The binder covers a surface of corrinoid adenosyltransferase formed by neighbouring helices and an adjoining loop, where charged side chains lie among nonpolar ones. The binder itself is a 72-residue helical miniprotein.

Target sequence: MTSIVTKTGDAGMTGIIGGKRLSKTNPCFHACGTVDELNALIGVTLAEEHVPLHIREQLECTQHLLFQIGADLATPLESGFTLERMRPSQIEIVEEWICTLEESLPPITYFILPSGSRPGALLHQARTICRRAERWVVAFSQEENINKYIQIYLNRFSDYLFLAARKVNMENTALEMRALFSSS

Starting binder sequence: SLEERLEELDKQYDEALELYKEYAKKVREEGGSGEAAQVYYKIMAALTYKMFALMREWYQVAEELEEEEDSQ

Structure prediction before any mutation:
Amino acid sequence: MTSIVTKTGDAGMTGIIGGKRLSKTNPCFHACGTVDELNALIGVTLAEEHVPLHIREQLECTQHLLFQIGADLATPLESGFTLERMRPSQIEIVEEWICTLEESLPPITYFILPSGSRPGALLHQARTICRRAERWVVAFSQEENINKYIQIYLNRFSDYLFLAARKVNMENTALEMRALFSSS
Amino acid sequence: SLEERLEELDKQYDEALELYKEYAKKVREEGGSGEAAQVYYKIMAALTYKMFALMREWYQVAEELEEEEDSQ
Repeated sequence: MTSIVTKTGDAGMTGIIGGKRLSKTNPCFHACGTVDELNALIGVTLAEEHVPLHIREQLECTQHLLFQIGADLATPLESGFTLERMRPSQIEIVEEWICTLEESLPPITYFILPSGSRPGALLHQARTICRRAERWVVAFSQEENINKYIQIYLNRFSDYLFLAARKVNMENTALEMRALFSSS
Repeated sequence: SLEERLEELDKQYDEALELYKEYAKKVREEGGSGEAAQVYYKIMAALTYKMFALMREWYQVAEELEEEEDSQ
């Protein structure tokens, strides 16, 4: 079995549990860093006053899970270290959130601009970062055997973020601007 | 035993998850808004934090079990 090993020190590397370290350009650090960036943006969103209570609670819960995901990513399955890993039940939870939001939103058949109220726009931004995090997790999974549920969760969570942004905009009476291009 | 504690913690976690799903359904039945839905959302939030606490305790027990096995 081969583990990815990098040197760390004053270069600002975050360690991988188990004594193995990676360079800042390794997909692991990109995945972890982008998950950390996503978590920080959720924190910015939560600083806004006009986030509906149930979405606020969902985002607060998510921040704990994203912290757990960061540690999970840093500890590939073959490292031999035991830690709390992302569970498939967390995917089930976000799927319930998606279901509830979809039922409360009018369907759309067109693209919308990622804008609106301040918290709605922040959630649209969070979705783009979540999608980038997922791409880095996929790249990392090609190099190490990591928890497969992380990628699935990030995919679902990006869908949640889109719906949550729409819901926040609707509850703040913000316009959902239709993208101006279309065929025919 | 510590193994029995892990099984009990898993059971409590699954029960909390199932109850969470039941309240999520109640929220949808209420149209996602109103005073009843607000109560259900608060219950769901509490269940989420309970599940986090159960996961943390499960991990602590698993570590104790691993240490016990290593000392034998």

All structures and outcomes here are computed rather than measured, and real binding may differ. Each variant changes one binder residue in the incumbent, the best design so far. The first incumbent is the starting design, which has no reliably predicted placement on the target.

## Lys21Asp

If Lys21Asp is tested, it should come out behind the incumbent. The change reverses a charge on the binder's first helix, but neither design docks convincingly, so contacts offer no explanation.

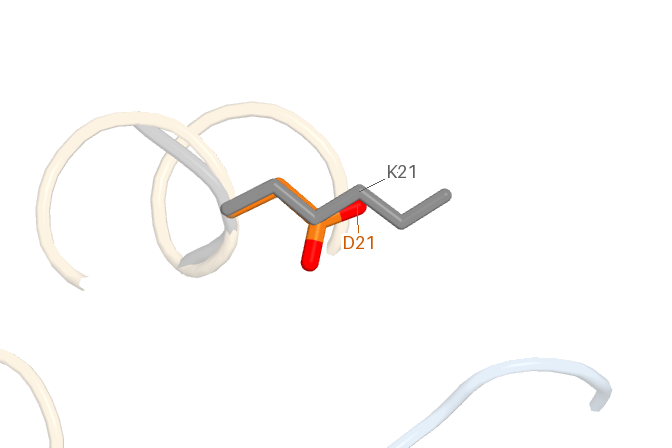
Lys21Asp, with the old binder laid onto the new pose and no target residue near enough to draw; close-ups show the old side chain in gray, the new in orange and target residues in blue. Dashes in these pictures mark polar contacts in a single prediction; the text goes by what most predictions agree on, which may be fewer bonds.

## Val27Trp

Val27Trp is predicted to render the binder less potent. A bulky ring replaces a compact side chain on the first helix, and the placement remains too uncertain to assign a cause.

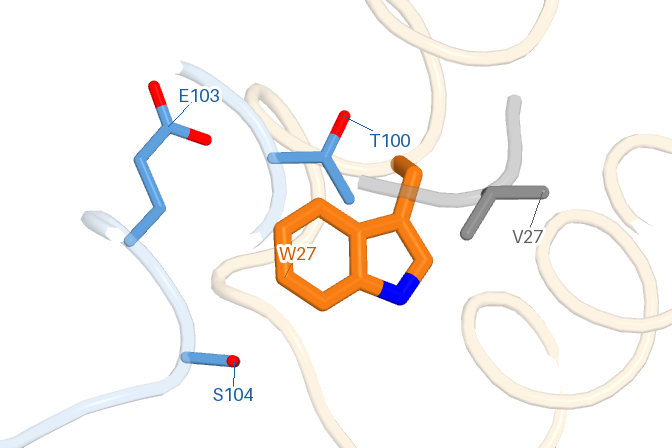
Val27Trp with target residues Thr100, Glu103 and Ser104.

## Tyr41Leu

Relative to the incumbent, Tyr41Leu makes the modelled interaction weaker. The second helix loses an aromatic ring and a hydroxyl, though without a dependable pose neither loss can be tied to a contact.

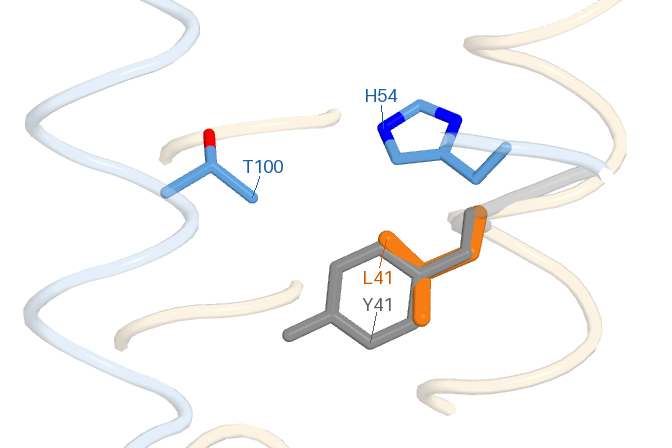
Tyr41Leu with target residues His54 and Thr100, the old binder laid onto the new pose.

## Glu63Arg

When Glu63Arg is introduced, predicted binding holds steady. The arginine, on the second helix, finds no lasting partner on the target, and the starting design remains the incumbent.

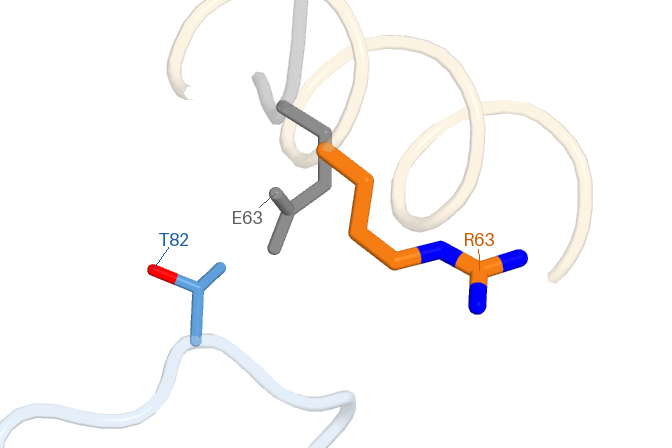
Glu63Arg with target residue Thr82.

## Met55Ser

Met55Ser should come out far ahead of the incumbent. With methionine at this second-helix position the pose is unresolved, whereas serine hydrogen-bonds to the target's loop residues Glu84 and Arg87 and rests against the latter. A small polar side chain plausibly lets the helix settle against a charged loop that methionine would crowd. This variant becomes the incumbent.

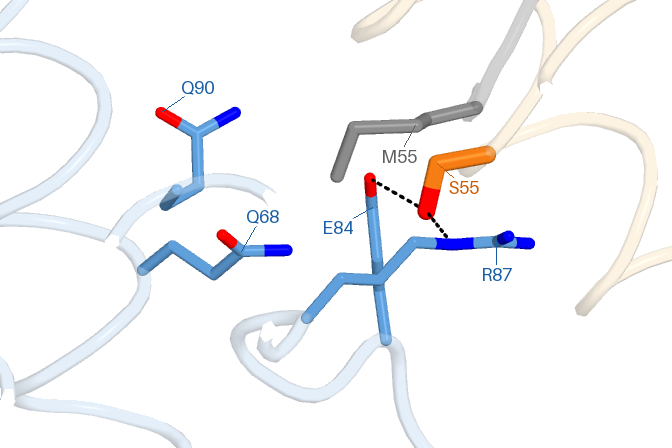
Met55Ser with target residues Gln68, Glu84, Arg87 and Gln90.

## Val27Ala

Val27Ala is expected to render the binder less potent. Valine grazes the target's Thr100, while alanine keeps no persistent contact, and the binder's neighbouring Arg28 loses its hydrogen bond to that threonine. Since tryptophan also fared worse, albeit in an uncertain pose, the position may suit a side chain of intermediate size.

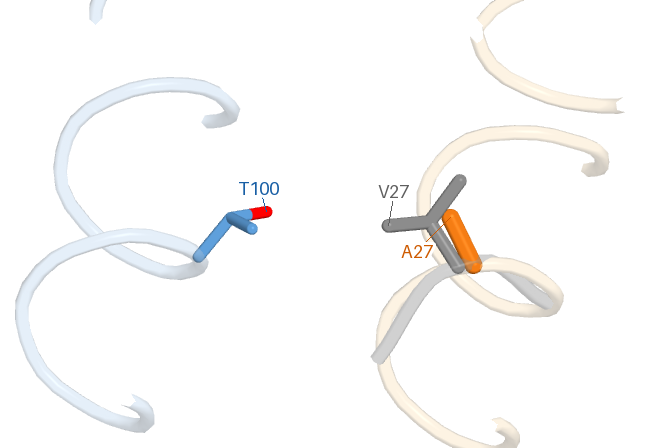
Val27Ala with target residue Thr100.

## Arg28Tyr

Arg28Tyr makes the predicted interaction much weaker. From the first helix, arginine forms salt bridges with the target's Glu96 and Glu103, lies against Cys99, Thr100 and Glu103, and hydrogen-bonds to Thr100. Neutral tyrosine cannot supply the charge pairing, which may be why the binder no longer docks reliably.

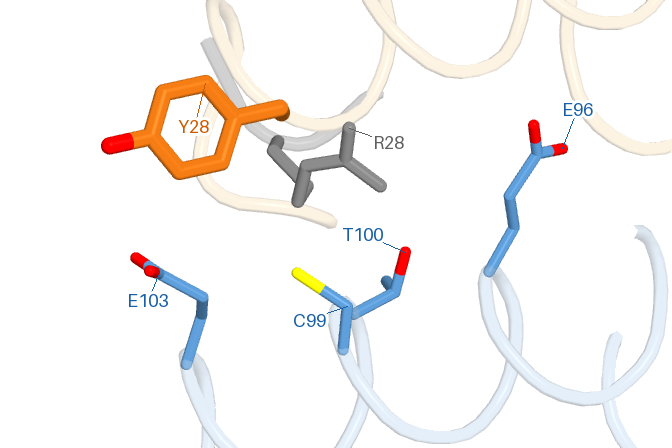
Arg28Tyr with target residues Glu96, Cys99, Thr100 and Glu103.

## Glu66Tyr

With Glu66Tyr, computed binding is essentially unchanged. Glutamate, late in the second helix, hydrogen-bonds to the target's Thr82, whereas tyrosine only brushes Gly80 and Thr82. The binder's Arg28 also loses its salt bridge to Glu103. Neither interaction appears essential, but the variant offers no gain and is not kept.

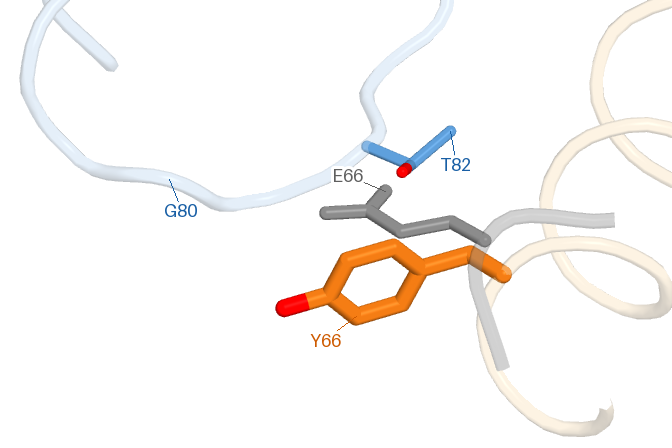
Glu66Tyr with target residues Gly80 and Thr82.

## Gln38Glu

If Gln38Glu is tested, it should come out ahead of the incumbent. Glutamine, early in the second helix, makes only glancing contact with the target's Leu53, and glutamate has no stable partner, so the contacts do not explain the gain. A negative charge near a helix's amino terminus can stabilise it, which is one possible contribution. The change is carried forward with Met55Ser.

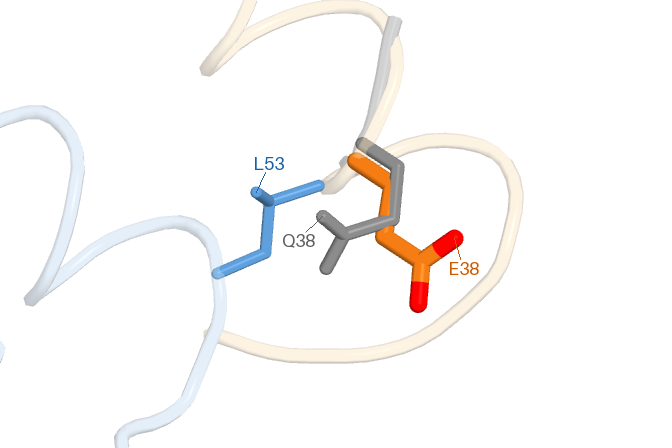
Gln38Glu with target residue Leu53.

## Arg28Glu

Arg28Glu renders the binder far less potent in the prediction. Arginine's salt bridge to the target's Glu96 and its contacts with Cys99, Thr100 and Glu103 give way to an unresolved pose. Both neutral and acidic replacements thus unsettle the complex, suggesting that this acidic patch needs a long, positively charged partner.

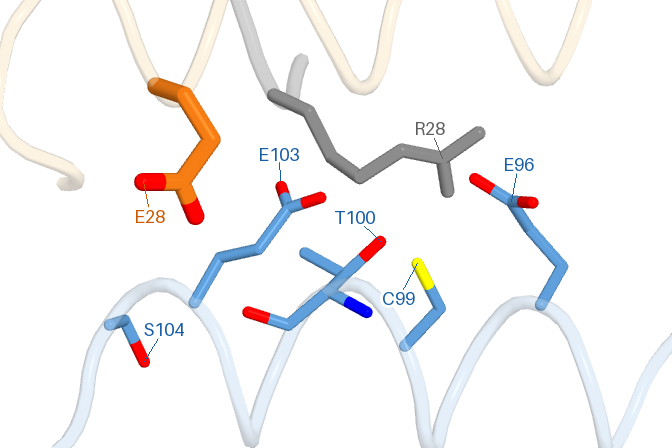
Arg28Glu with target residues Glu96, Cys99, Thr100, Glu103 and Ser104.

## Gly31Ala

Relative to the incumbent, Gly31Ala makes the expected interaction weaker. Glycine, in the loop joining the binder's helices, lightly touches the target's Ser104, and alanine does not sustain this. So faint a contact explains little; the turn may instead need backbone angles that glycine adopts more easily.

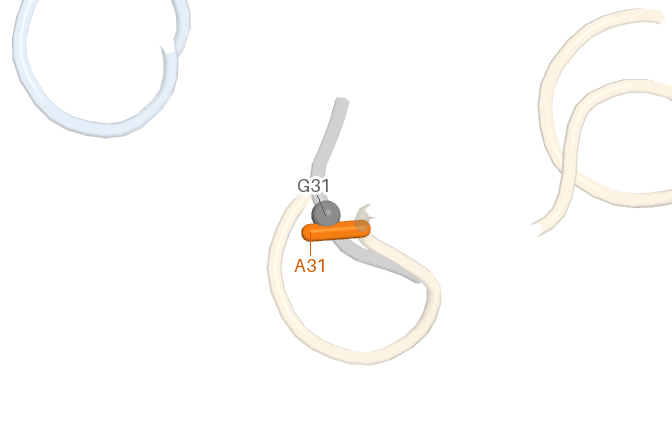
Gly31Ala, with no target residue near enough to draw.

## Tyr20Phe

When Tyr20Phe is introduced, predicted binding improves. Tyrosine, on the first helix, packs against the target's Ile93 and hydrogen-bonds to Trp97. Phenylalanine gives up that bond but packs against both Ile93 and Glu96.

Elsewhere, the binder's Val27 now rests on Thr100, its Glu38 hydrogen-bonds to His54, and its Tyr41 hydrogen-bonds to Thr100. Its Leu17 leaves Ile93, and Arg28 loses its hydrogen bond to Thr100. Removing the hydroxyl seems to let both helices reseat more favourably. This variant becomes the incumbent.

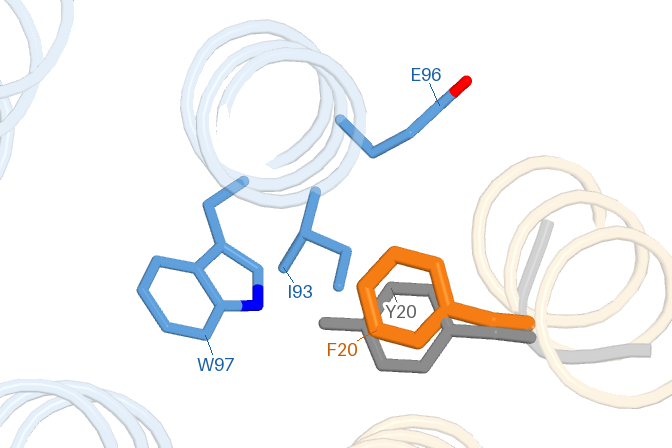
Tyr20Phe with target residues Ile93, Glu96 and Trp97.

## Tyr59Lys

Tyr59Lys should fall behind the incumbent. Both side chains reach from the second helix to the target's Leu83 and Glu84, but with lysine the binder's Ser55 stops packing against Arg87 and its Arg56 loses a salt bridge to Glu84. The rigid ring may hold this loop in register better than a flexible, charged chain.

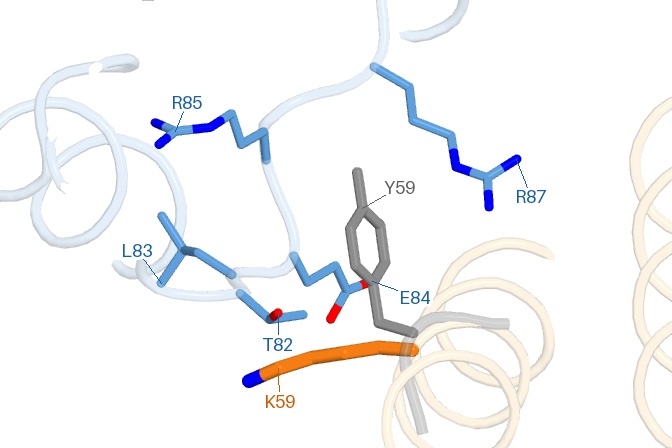
Tyr59Lys with target residues Thr82, Leu83, Glu84, Arg85 and Arg87.

## Glu63Ala

Glu63Ala leaves the binder neither more nor less potent in the model. Neither residue engages the target consistently. Together with the arginine result, this suggests that position 63 lies outside the working interface. Glutamate is retained.

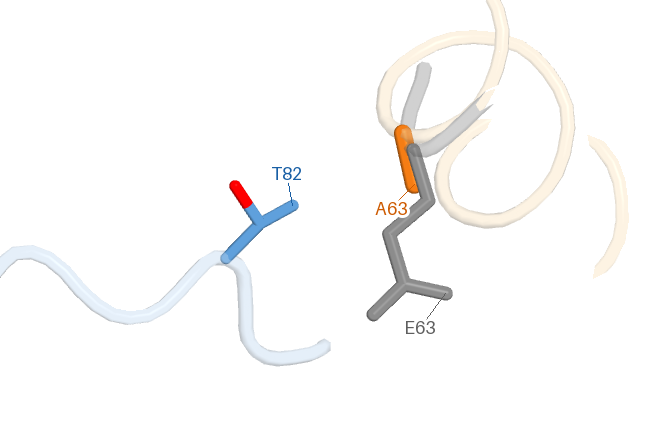
Glu63Ala with target residue Thr82.

## Tyr13Glu

Tyr13Glu makes the predicted interaction neither stronger nor weaker. Tyrosine, on the first helix, packs against the target's Arg87 and Ser89 and hydrogen-bonds to Ser89. Glutamate keeps that bond and the Arg87 packing, and adds a salt bridge to Arg87.

The binder's Asp10 and Trp58 also engage Arg87, and its Leu17 meets Glu92, but Ser55 loses its hold on Arg87. The arginine apparently trades partners without net benefit, and the incumbent stands.

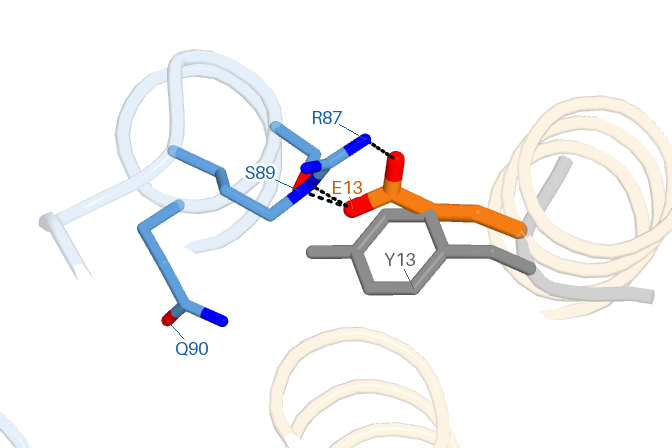
Tyr13Glu with target residues Arg87, Ser89 and Gln90.

## Met44Ile

When Met44Ile is introduced, modelled binding declines sharply. Both residues only skim the target's Trp97 from the second helix, although the binder's Tyr41 loses its hydrogen bond to Thr100. These contacts hardly account for so large an effect; branched isoleucine may disturb packing that flexible methionine accommodates.

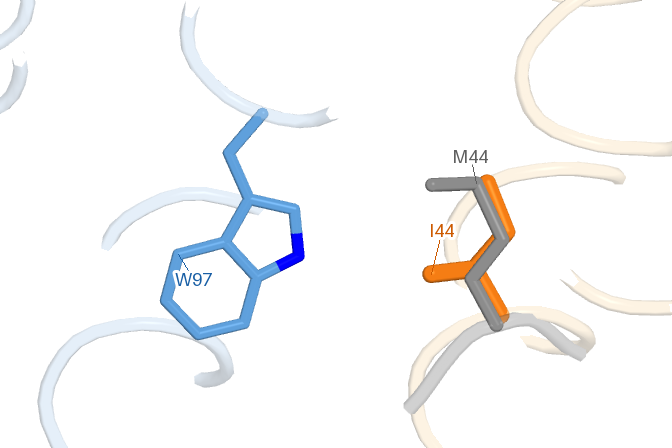
Met44Ile with target residue Trp97.

## What the target favours

The best design overall is Tyr20Phe/Gln38Glu/Met55Ser, which has a confidently modelled interface and is predicted to bind far better than the start.

Final binder sequence: SLEERLEELDKQYDEALELFKEYAKKVREEGGSGEAAEVYYKIMAALTYKMFALSREWYQVAEELEEEEDSQ

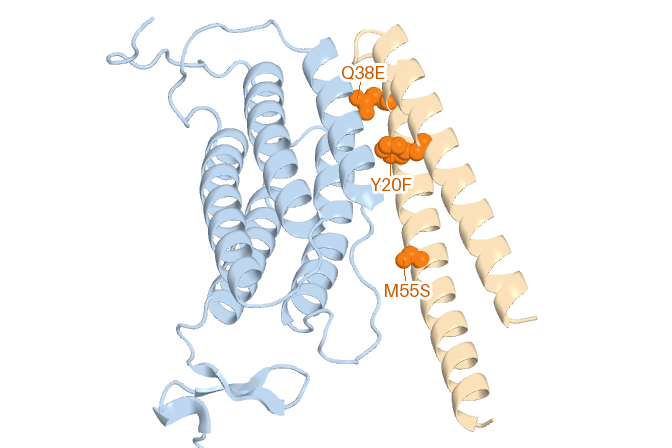
The final complex, with the target in pale blue, the binder in pale orange and side chains that differ from the start as orange spheres.

On the binder's first helix, the predictions favour arginine at 28 against the target's acidic Glu96 and Glu103 patch, phenylalanine at 20 over Ile93, and valine at 27 beside Thr100. On the second helix, they favour small, polar serine at 55 and aromatic tyrosine at 59 against the target loop spanning Leu83 to Arg87, along with glutamate at 38 near His54 and methionine at 44 near Trp97.

The binder's Lys21 and Tyr41 also contact the target, at Glu92 and Thr100 respectively, though their replacements were tried only before a pose was established. Its Lys42 and Arg56 pair with the target's Glu57 and Glu84, and its Thr48, Tyr49 and Phe52 cover Cys61, but these positions are untested.

Binder positions 13, 63 and 66 tolerate the changes tried. The predictions argue most strongly against replacing Arg28, restoring methionine at 55 or placing isoleucine at 44, and also against resizing Val27, putting lysine at 59 or giving up the loop glycine at 31.